# Nanobody variants against an IrrE N-terminal-like domain-containing protein

Target, an IrrE N-terminal-like domain-containing protein from Micrococcales: MVDYAEGEGLLIASRSIGRHHGRYLHNKNLIILSNRITGPQAISVLAHELGHWHYGDADLEGIHTRDVEERAWRWAARLLVGPDQYAAAEHAVGPHLGAIARELGVTRQLIEAWSPHAVPHTTWRAA

Starting nanobody, numbered sequentially along the chain: EVQLLESGGGLVQPGGSLRLSCAASGRISSIILMAWFRQAPGKERELVSEIFIGGTINYADSVKGRFTISRDNSKNTLYLQMNSLKPEDTAVYYCNALALSPFIIYNYWGQGTLVTVSS

Computed backbone of the complex, before any changes:
Amino acid sequence: MVDYAEGEGLLIASRSIGRHHGRYLHNKNLIILSNRITGPQAISVLAHELGHWHYGDADLEGIHTRDVEERAWRWAARLLVGPDQYAAAEHAVGPHLGAIARELGVTRQLIEAWSPHAVPHTTWRAA
Amino acid sequence: EVQLLESGGGLVQPGGSLRLSCAASGRISSIILMAWFRQAPGKERELVSEIFIGGTINYADSVKGRFTISRDNSKNTLYLQMNSLKPEDTAVYYCNALALSPFIIYNYWGQGTLVTVSS
Repeated sequence: MVDYAEGEGLLIASRSIGRHHGRYLHNKNLIILSNRITGPQAISVLAHELGHWHYGDADLEGIHTRDVEERAWRWAARLLVGPDQYAAAEHAVGPHLGAIARELGVTRQLIEAWSPHAVPHTTWRAA
Repeated sequence: EVQLLESGGGLVQPGGSLRLSCAASGRISSIILMAWFRQAPGKERELVSEIFIGGTINYADSVKGRFTISRDNSKNTLYLQMNSLKPEDTAVYYCNALALSPFIIYNYWGQGTLVTVSS
């Protein structure tokens, strides 16, 4: 582990976390990625957890809903894949989502969440 | 480390235009998004517009159609073209960047540049 403490930041750790692929710990300003995921899965899950950071999604009193997860996935998709990149991938490999995901180096799940429409705004972002 | 330096703020009459600039320097290859935020007196800081590394652009509803965000990749400079300015656009405007480094994501802010829209 290399310490890059040039300022306060959102830490990223790799650990065994059971059957979960990633977690965002709001109180610790920390993202944990499973040490069992690789390449496209790792970057897609990282972007998803960053989405939770972006929106300030703490452990909500039993209300960590499908909508909250979808919001984080949509944000992750827009972070990693622009409209031109999506169009070029589709042109190169056809319209099948698995093929597009492989071409772009992300998961099918992230591509399923992809949309050209704007995501909800937030005023929260750690200083 | 990334440094952000804003410029272009000033006093302008309603209906006028300003162009804000934010020059990014340092480890800029690690930047995954850049944004403009603004904070008016007595209000919370709010997102004005942002550009993701993948090229997607978002605007706040209050500025859509009037403001245009853009980036000059050769100069690593973010711009905000502000047209049809209104008194409610008066605020300190901040440049923001998220940078990904191994094991950490940094959230950088500029010092801010004041925009005043007043007759």

All structures and binding effects here are predicted by computation, and none has been measured.

## CDR3 along the target's strand

The first variant has valine in place of both Ile104 and Ile105 in the binder's CDR3, and predicted affinity rises. Val105 keeps the backbone hydrogen bond to the target's Leu10 and the packing against Leu10, Ile12 and Leu50. Val104 still meets the target's Gly9 but no longer reaches Leu11, and the pose shifts. Valine suits an extended backbone, so it may preserve this strand pairing with less bulk, though the contacts show no obvious gain. This variant becomes the parent sequence.

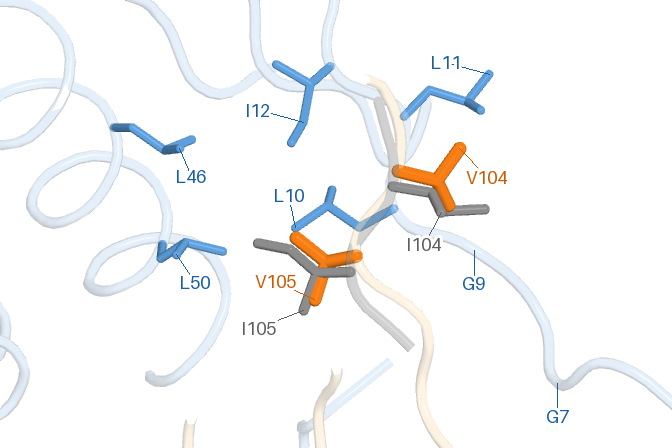
Valines in place of Ile104 and Ile105 near the target's Gly9, Leu10, Leu11, Ile12 and Leu50, with old side chains gray, new ones orange and target residues blue. Throughout, dashed lines are the polar contacts of just the one model drawn; the discussion ignores those that don't recur across predictions.

Tyrosine in place of both Leu100 and Phe103 is expected to hurt. In the parent, Leu100 packs against the target's Leu46, and Phe103 forms a backbone hydrogen bond with its Ile12. The variant has no reliable pose, so its contacts cannot be read. Added bulk or polar hydroxyls may sit poorly on this hydrophobic surface. Neither mutation is kept.

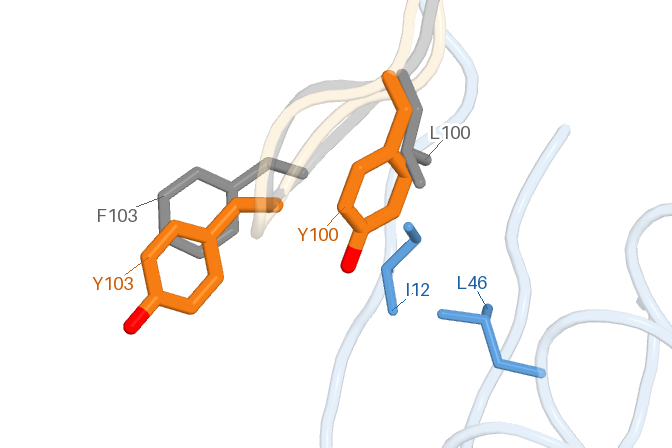
Tyrosines in place of Leu100 and Phe103, with the target's Ile12 and Leu46.

With methionine in place of Leu98 and leucine in place of Val105, predicted affinity holds about level. Met98 keeps the contact with the target's Trp53 and also reaches its Arg125, while Leu105 retains the backbone bond and trades the target's Ile12 for Trp53. In a shifted pose, the binder's Phe37, Glu50 and Asn96 also engage Arg125, but its Ile32 leaves the target's Leu79. Gains and losses may cancel, and the parent stays.

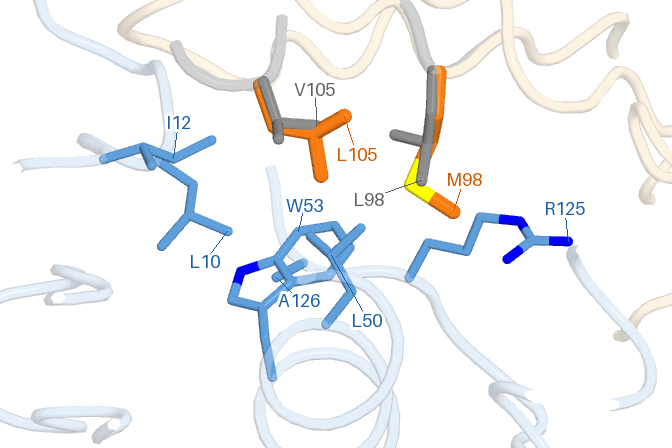
Methionine in place of Leu98 and leucine in place of Val105, with the target's Leu10, Ile12, Leu50, Trp53 and Arg125.

## CDR2 and its neighbors around the target's Arg78 and Leu79

Phenylalanine in place of Asn58, in CDR2, makes predicted affinity fall. The asparagine only grazes the target's Arg78, and with the ring in its place the complex cannot be modelled with confidence. The contacts offer no explanation, and the mutation is set aside.

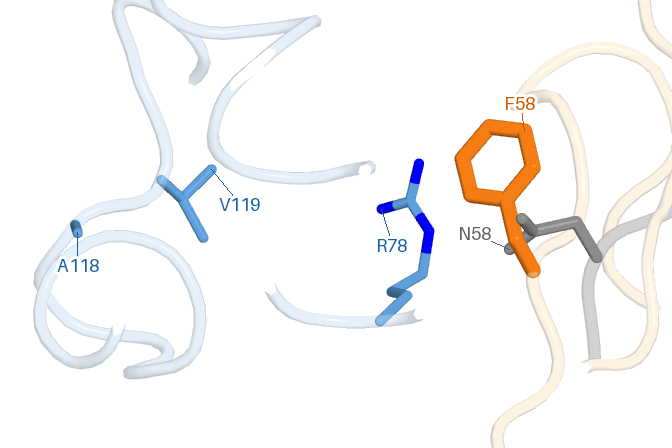
Phenylalanine in place of Asn58, with the target's Arg78, Ala118 and Val119.

Serine in place of Gly54 is expected to help. The glycine makes only glancing contact with the target's Leu79, Gly82 and Gln85, where a helix gives way to a short loop. As the pose shifts, Ser54 hydrogen-bonds to the backbone of the target's Arg78, pairs backbone to backbone with Leu79, and packs against Leu80 and Val81. Helix ends often expose backbone groups, and a small hydroxyl side chain probably satisfies them without crowding. Ser54 joins the parent sequence.

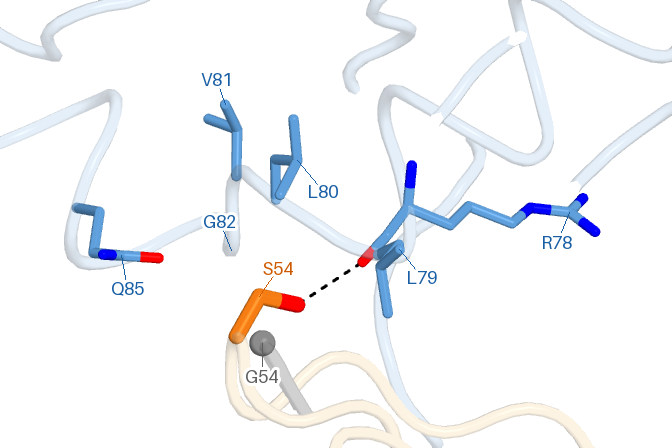
Serine in place of Gly54, with the target's Arg78 through Gly82 and Gln85.

The next variant has valine in place of Ile32 in CDR1 and isoleucine in place of Leu98 in CDR3, and predicted affinity falls. The new residues keep their respective target partners, Leu79 and Trp53. However, the pose moves and the binder's Ser54 loses its backbone bond to Leu79. That loss may contribute, but neither mutation can be singled out, and the parent is retained.

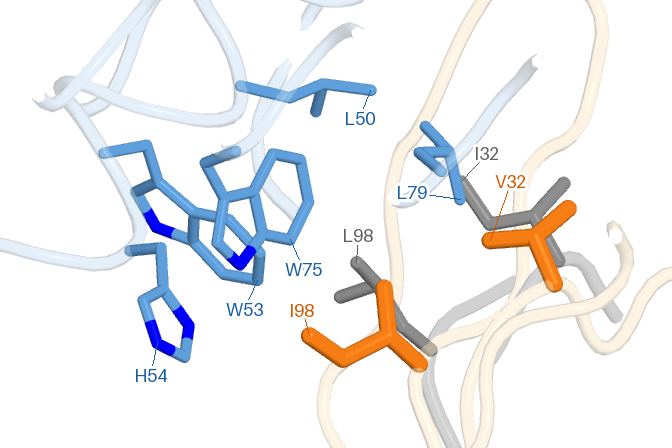
Valine in place of Ile32 and isoleucine in place of Leu98, with the target's Trp53, Trp75 and Leu79.

Tyrosine in place of both Ser54 and Asn107 sends predicted affinity sharply down. Tyr54 lies against the target's Leu80 and Gln85 but gives up serine's hydrogen bonds. In the altered pose, the binder's Thr56 also loses its bond to the target's Arg78 backbone, and its Leu100 leaves the target's Leu46. Tyr107 gains packing on the target's Trp53 and His54 and a hydrogen bond to His54, where asparagine had little contact. These and other gains apparently cannot offset the disruption, and the variant is dropped.

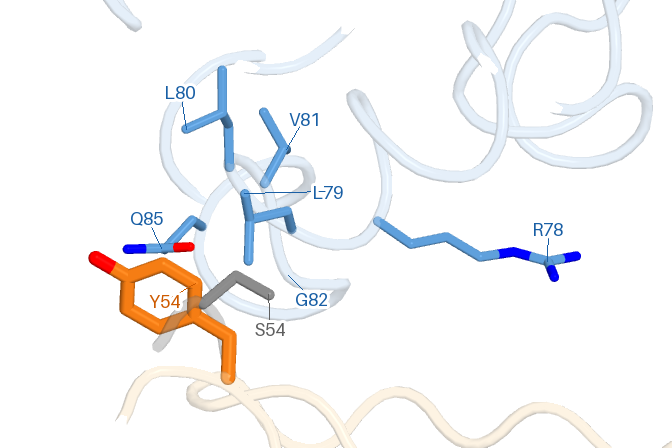
Tyrosine in place of Ser54, with the target's Arg78 through Gly82 and Gln85.

Leucine in place of Ser54, on its own, is expected to hurt. It touches the target's Leu80 but loses Val81 and the hydrogen bonds to Arg78 and Leu79. The binder's Leu33 and Asn58 gain packing, while its Leu100 and Val105 lose some. This single mutation suggests that hydrophobic bulk is a poor substitute for serine's compact hydrogen bonding, and Ser54 stays.

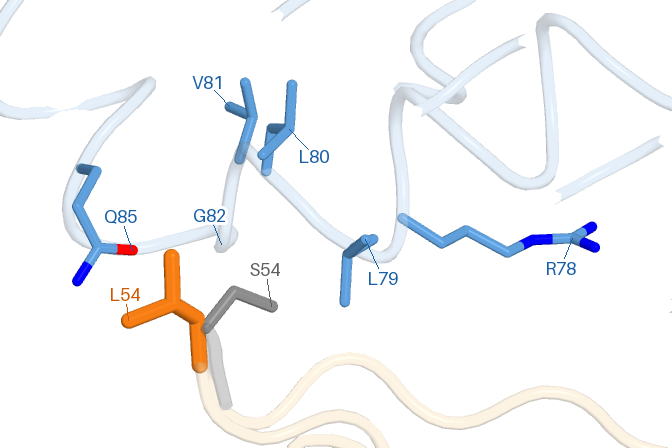
Leucine in place of Ser54, with the target's Arg78 through Gly82 and Gln85.

With glutamate in place of Phe52 and serine in place of Tyr59, predicted affinity falls steeply. In the parent, Phe52 rests on the target's helical Trp75, Arg78 and Leu79, whereas Tyr59 has no consistent contact. The variant yields no trustworthy pose. Replacing a well-packed ring with a charge is the likelier cause, even with an arginine nearby, although the pair was not separated. Both mutations are discarded.

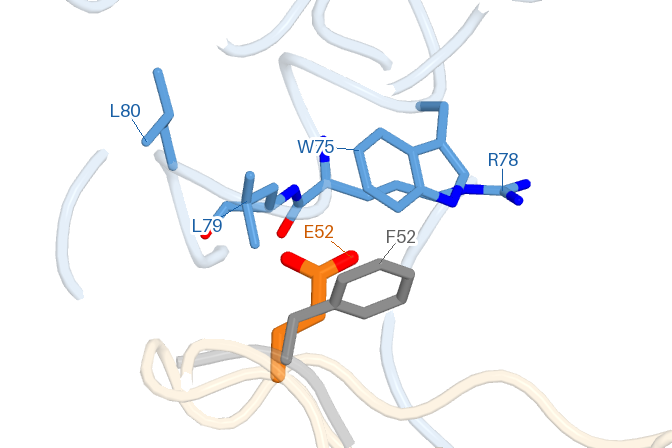
Glutamate in place of Phe52, laid onto the parent's pose, with the target's Trp75, Arg78, Leu79 and Leu80.

## CDR2 together with the CDR3 residues facing the target's Trp53

Phenylalanine in place of Asn58, now combined with arginine in place of Asn107, is expected to help. Phe58 packs against the target's Arg78, a pairing that suits an aromatic ring. Arg107 goes beyond asparagine's faint contacts, packing on the target's Trp53 and Glu8 and forming a salt bridge and a backbone bond with Glu8. The pose shifts, costing the binder's Ser54 its bond to Leu79 and Leu100 and Val105 some packing. Phe58 alone fared worse in an earlier parent, so its effect may depend on Ser54, Arg107 or both. The pair enters the parent sequence.

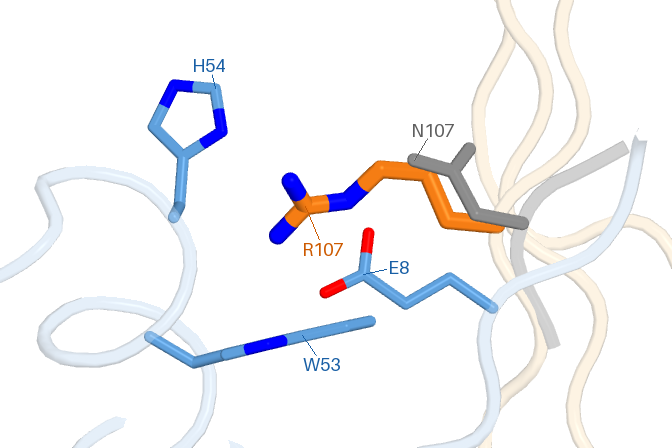
Arginine in place of Asn107, with the target's Glu8, Trp53 and His54.

Predicted affinity falls with glutamate in place of Ser54 and phenylalanine in place of Tyr59. Glu54 hydrogen-bonds to the target's Gln85, abandoning the Arg78 backbone, Leu80 and Val81. Phe59 loses tyrosine's contact with the target's Val119. Either loss could matter, and new contacts by the binder's Leu47 and Glu50 do not appear to compensate. The parent is unchanged.

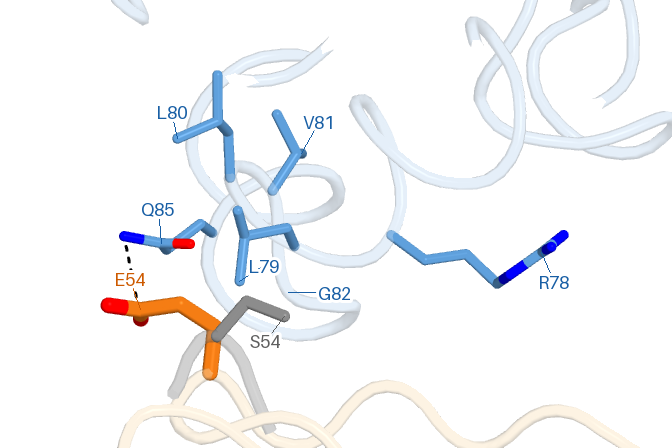
Glutamate in place of Ser54, with the target's Arg78 through Gly82 and Gln85.

Serine in place of Thr56 and isoleucine in place of Leu98 together make predicted affinity rise. Ser56 keeps threonine's hydrogen bonds to the backbone of the target's Arg78 and Val81, suggesting that the methyl group is dispensable. Ile98 stays on the target's Trp53 but leaves Trp75, which now hydrogen-bonds to the binder's Glu50. The binder's Val105 regains the target's Leu10, while Arg107 loses its backbone bond to Glu8. Ile98 also appeared in a weaker variant, so the credit belongs to the combination, which becomes the parent sequence.

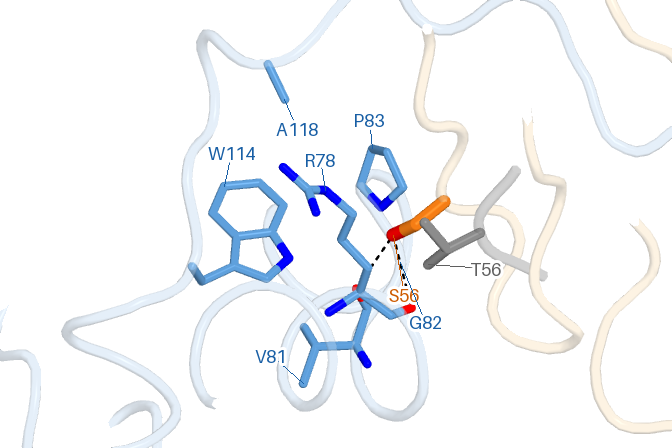
Serine in place of Thr56, with the target's Arg78, Val81, Gly82 and Pro83.

Leucine in place of Ile53 and lysine in place of Ile98 are expected to hurt. Leu53 packs more closely against the target's Trp124, and Lys98 keeps the target's Trp53 while adding a hydrogen bond to His54. The binder's Arg107 re-engages Glu8, but Val105 loses its packing on Leu10. Burying a charge beside tryptophan may carry a cost, though the contacts do not clearly explain the decline. Neither mutation is adopted.

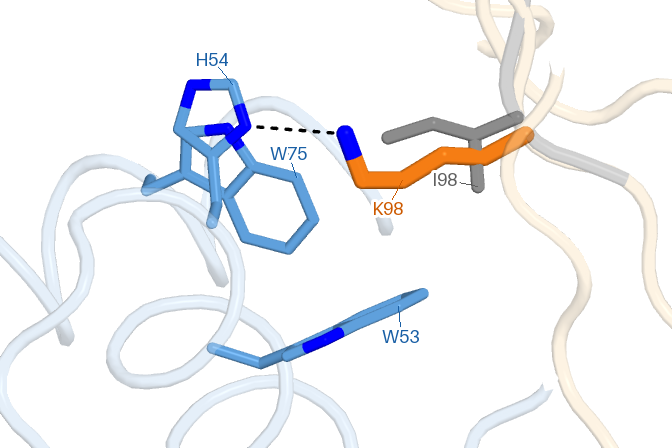
Lysine in place of Ile98, with the target's Trp53, His54 and Trp75.

## CDR2 between the target's helices and C-terminal loop

With tryptophan in place of Phe52 and histidine in place of Ile57, predicted affinity falls by a large margin. Trp52 meets the same target residues as phenylalanine: Trp75, Arg78 and Leu79. His57 loses isoleucine's packing on the target's Thr122, and the binder's Glu50 loses its hydrogen bond to Trp75. The larger ring may crowd the site, or the more polar histidine may suit the loop poorly. The parent stands.

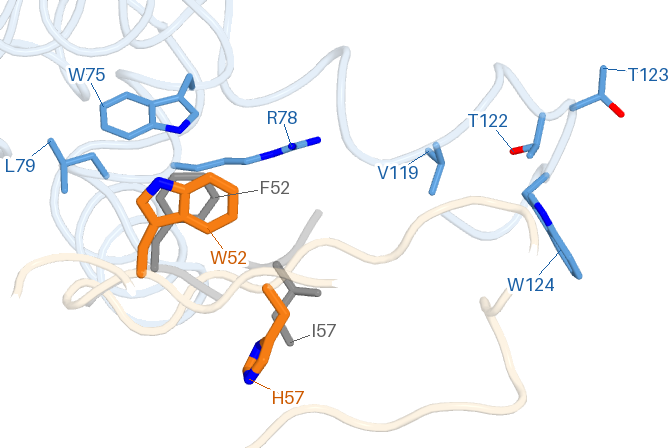
Tryptophan in place of Phe52 and histidine in place of Ile57, with the target's Trp75, Arg78, Leu79 and Thr122.

Threonine in place of Ser54 with leucine in place of Phe58 is expected to hurt. Thr54 keeps the bond to the target's Arg78 backbone and adds contact with Leu80, and Leu58 still packs on Arg78. The binder's Ser56, however, loses its own bond to that backbone, while Arg107 gains bonds elsewhere. The extra methyl may disturb the neighboring serine, or leucine may cover arginine less well than a flat ring. The variant is not kept.

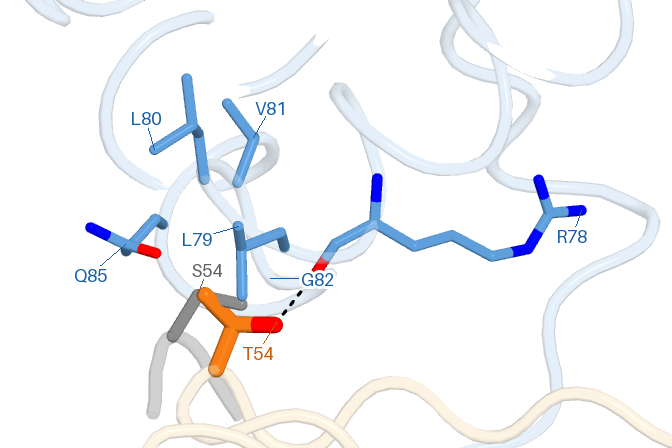
Threonine in place of Ser54, with the target's Arg78 through Gly82 and Gln85.

Aspartate in place of Glu50 and phenylalanine in place of Ile51 make predicted affinity fall. Asp50 preserves the hydrogen bonds to the target's His54 and Trp75, and Phe51 preserves the packing on its Trp124. Farther away, the binder's Arg107 regains Glu8 and Val105 loses its packing on Leu10. The local contacts leave the result unexplained, and the parent is retained.

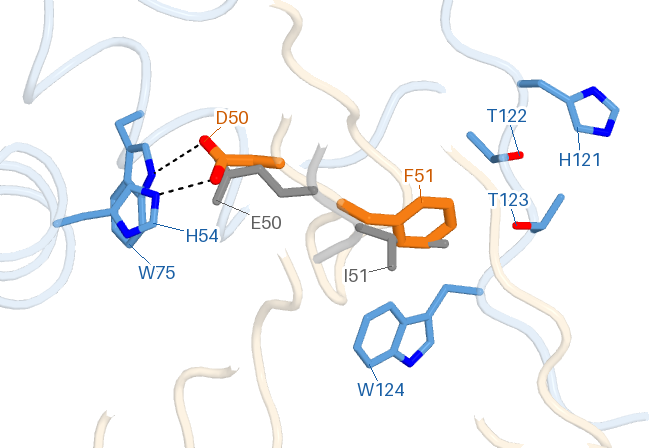
Aspartate in place of Glu50 and phenylalanine in place of Ile51, with the target's His54, Trp75 and Trp124.

## The whole interface

The best design carries Ser54, Ser56, Phe58, Ile98, Val104, Val105 and Arg107. Its predicted affinity is far above that of the starting nanobody, and its interface is modelled with confidence.

Final nanobody: EVQLLESGGGLVQPGGSLRLSCAASGRISSIILMAWFRQAPGKERELVSEIFISGSIFYADSVKGRFTISRDNSKNTLYLQMNSLKPEDTAVYYCNAIALSPFVVYRYWGQGTLVTVSS

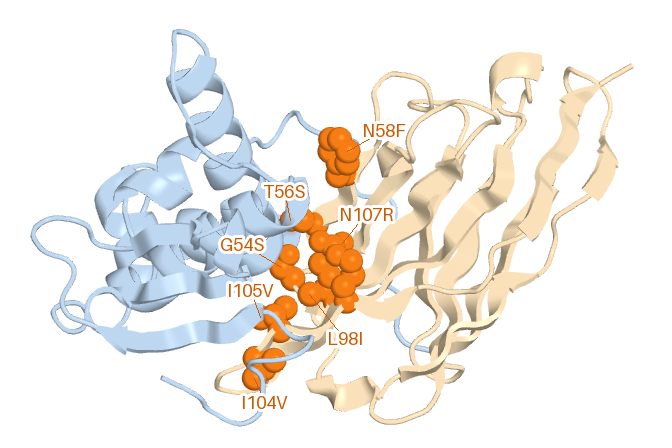
The final complex, with the target pale blue, the binder pale orange and the side chains that differ from the start as orange spheres.

In CDR2, the predictions favor small hydroxyl side chains at binder positions 54 and 56, bonding to the target's backbone around Arg78 and Val81. Serine at 54 has the most direct support: it beats glycine and leucine in single mutations, and every other variant replacing it fares worse. The favored design keeps Phe52 over the target's Trp75, Arg78 and Leu79, flanked by hydrophobic Ile32 and Leu33 from CDR1. Its Glu50 bonds to the target's His54 and Trp75, and its Ile51, Ile57 and Tyr59 lie against the C-terminal loop. Phe58 against Arg78 is favored only in context.

In CDR3, the predictions favor backbone pairing of Phe103 and Val105 with the target's Ile12 and Leu10, and compact valines at 104 and 105. Ile98 and Arg107 cover the target's Trp53. A salt bridge to the target's Glu8 seems optional, since the final design lacks it and weaker variants have it.

The predictions argue against bulk at binder position 54 and, from paired mutations only, against charge at 52, 54 or 98, tryptophan at 52 with histidine at 57, and tyrosines at 100 and 103. They give little reason to seek extra contacts at the expense of CDR2's hydrogen bonds to the Arg78 backbone.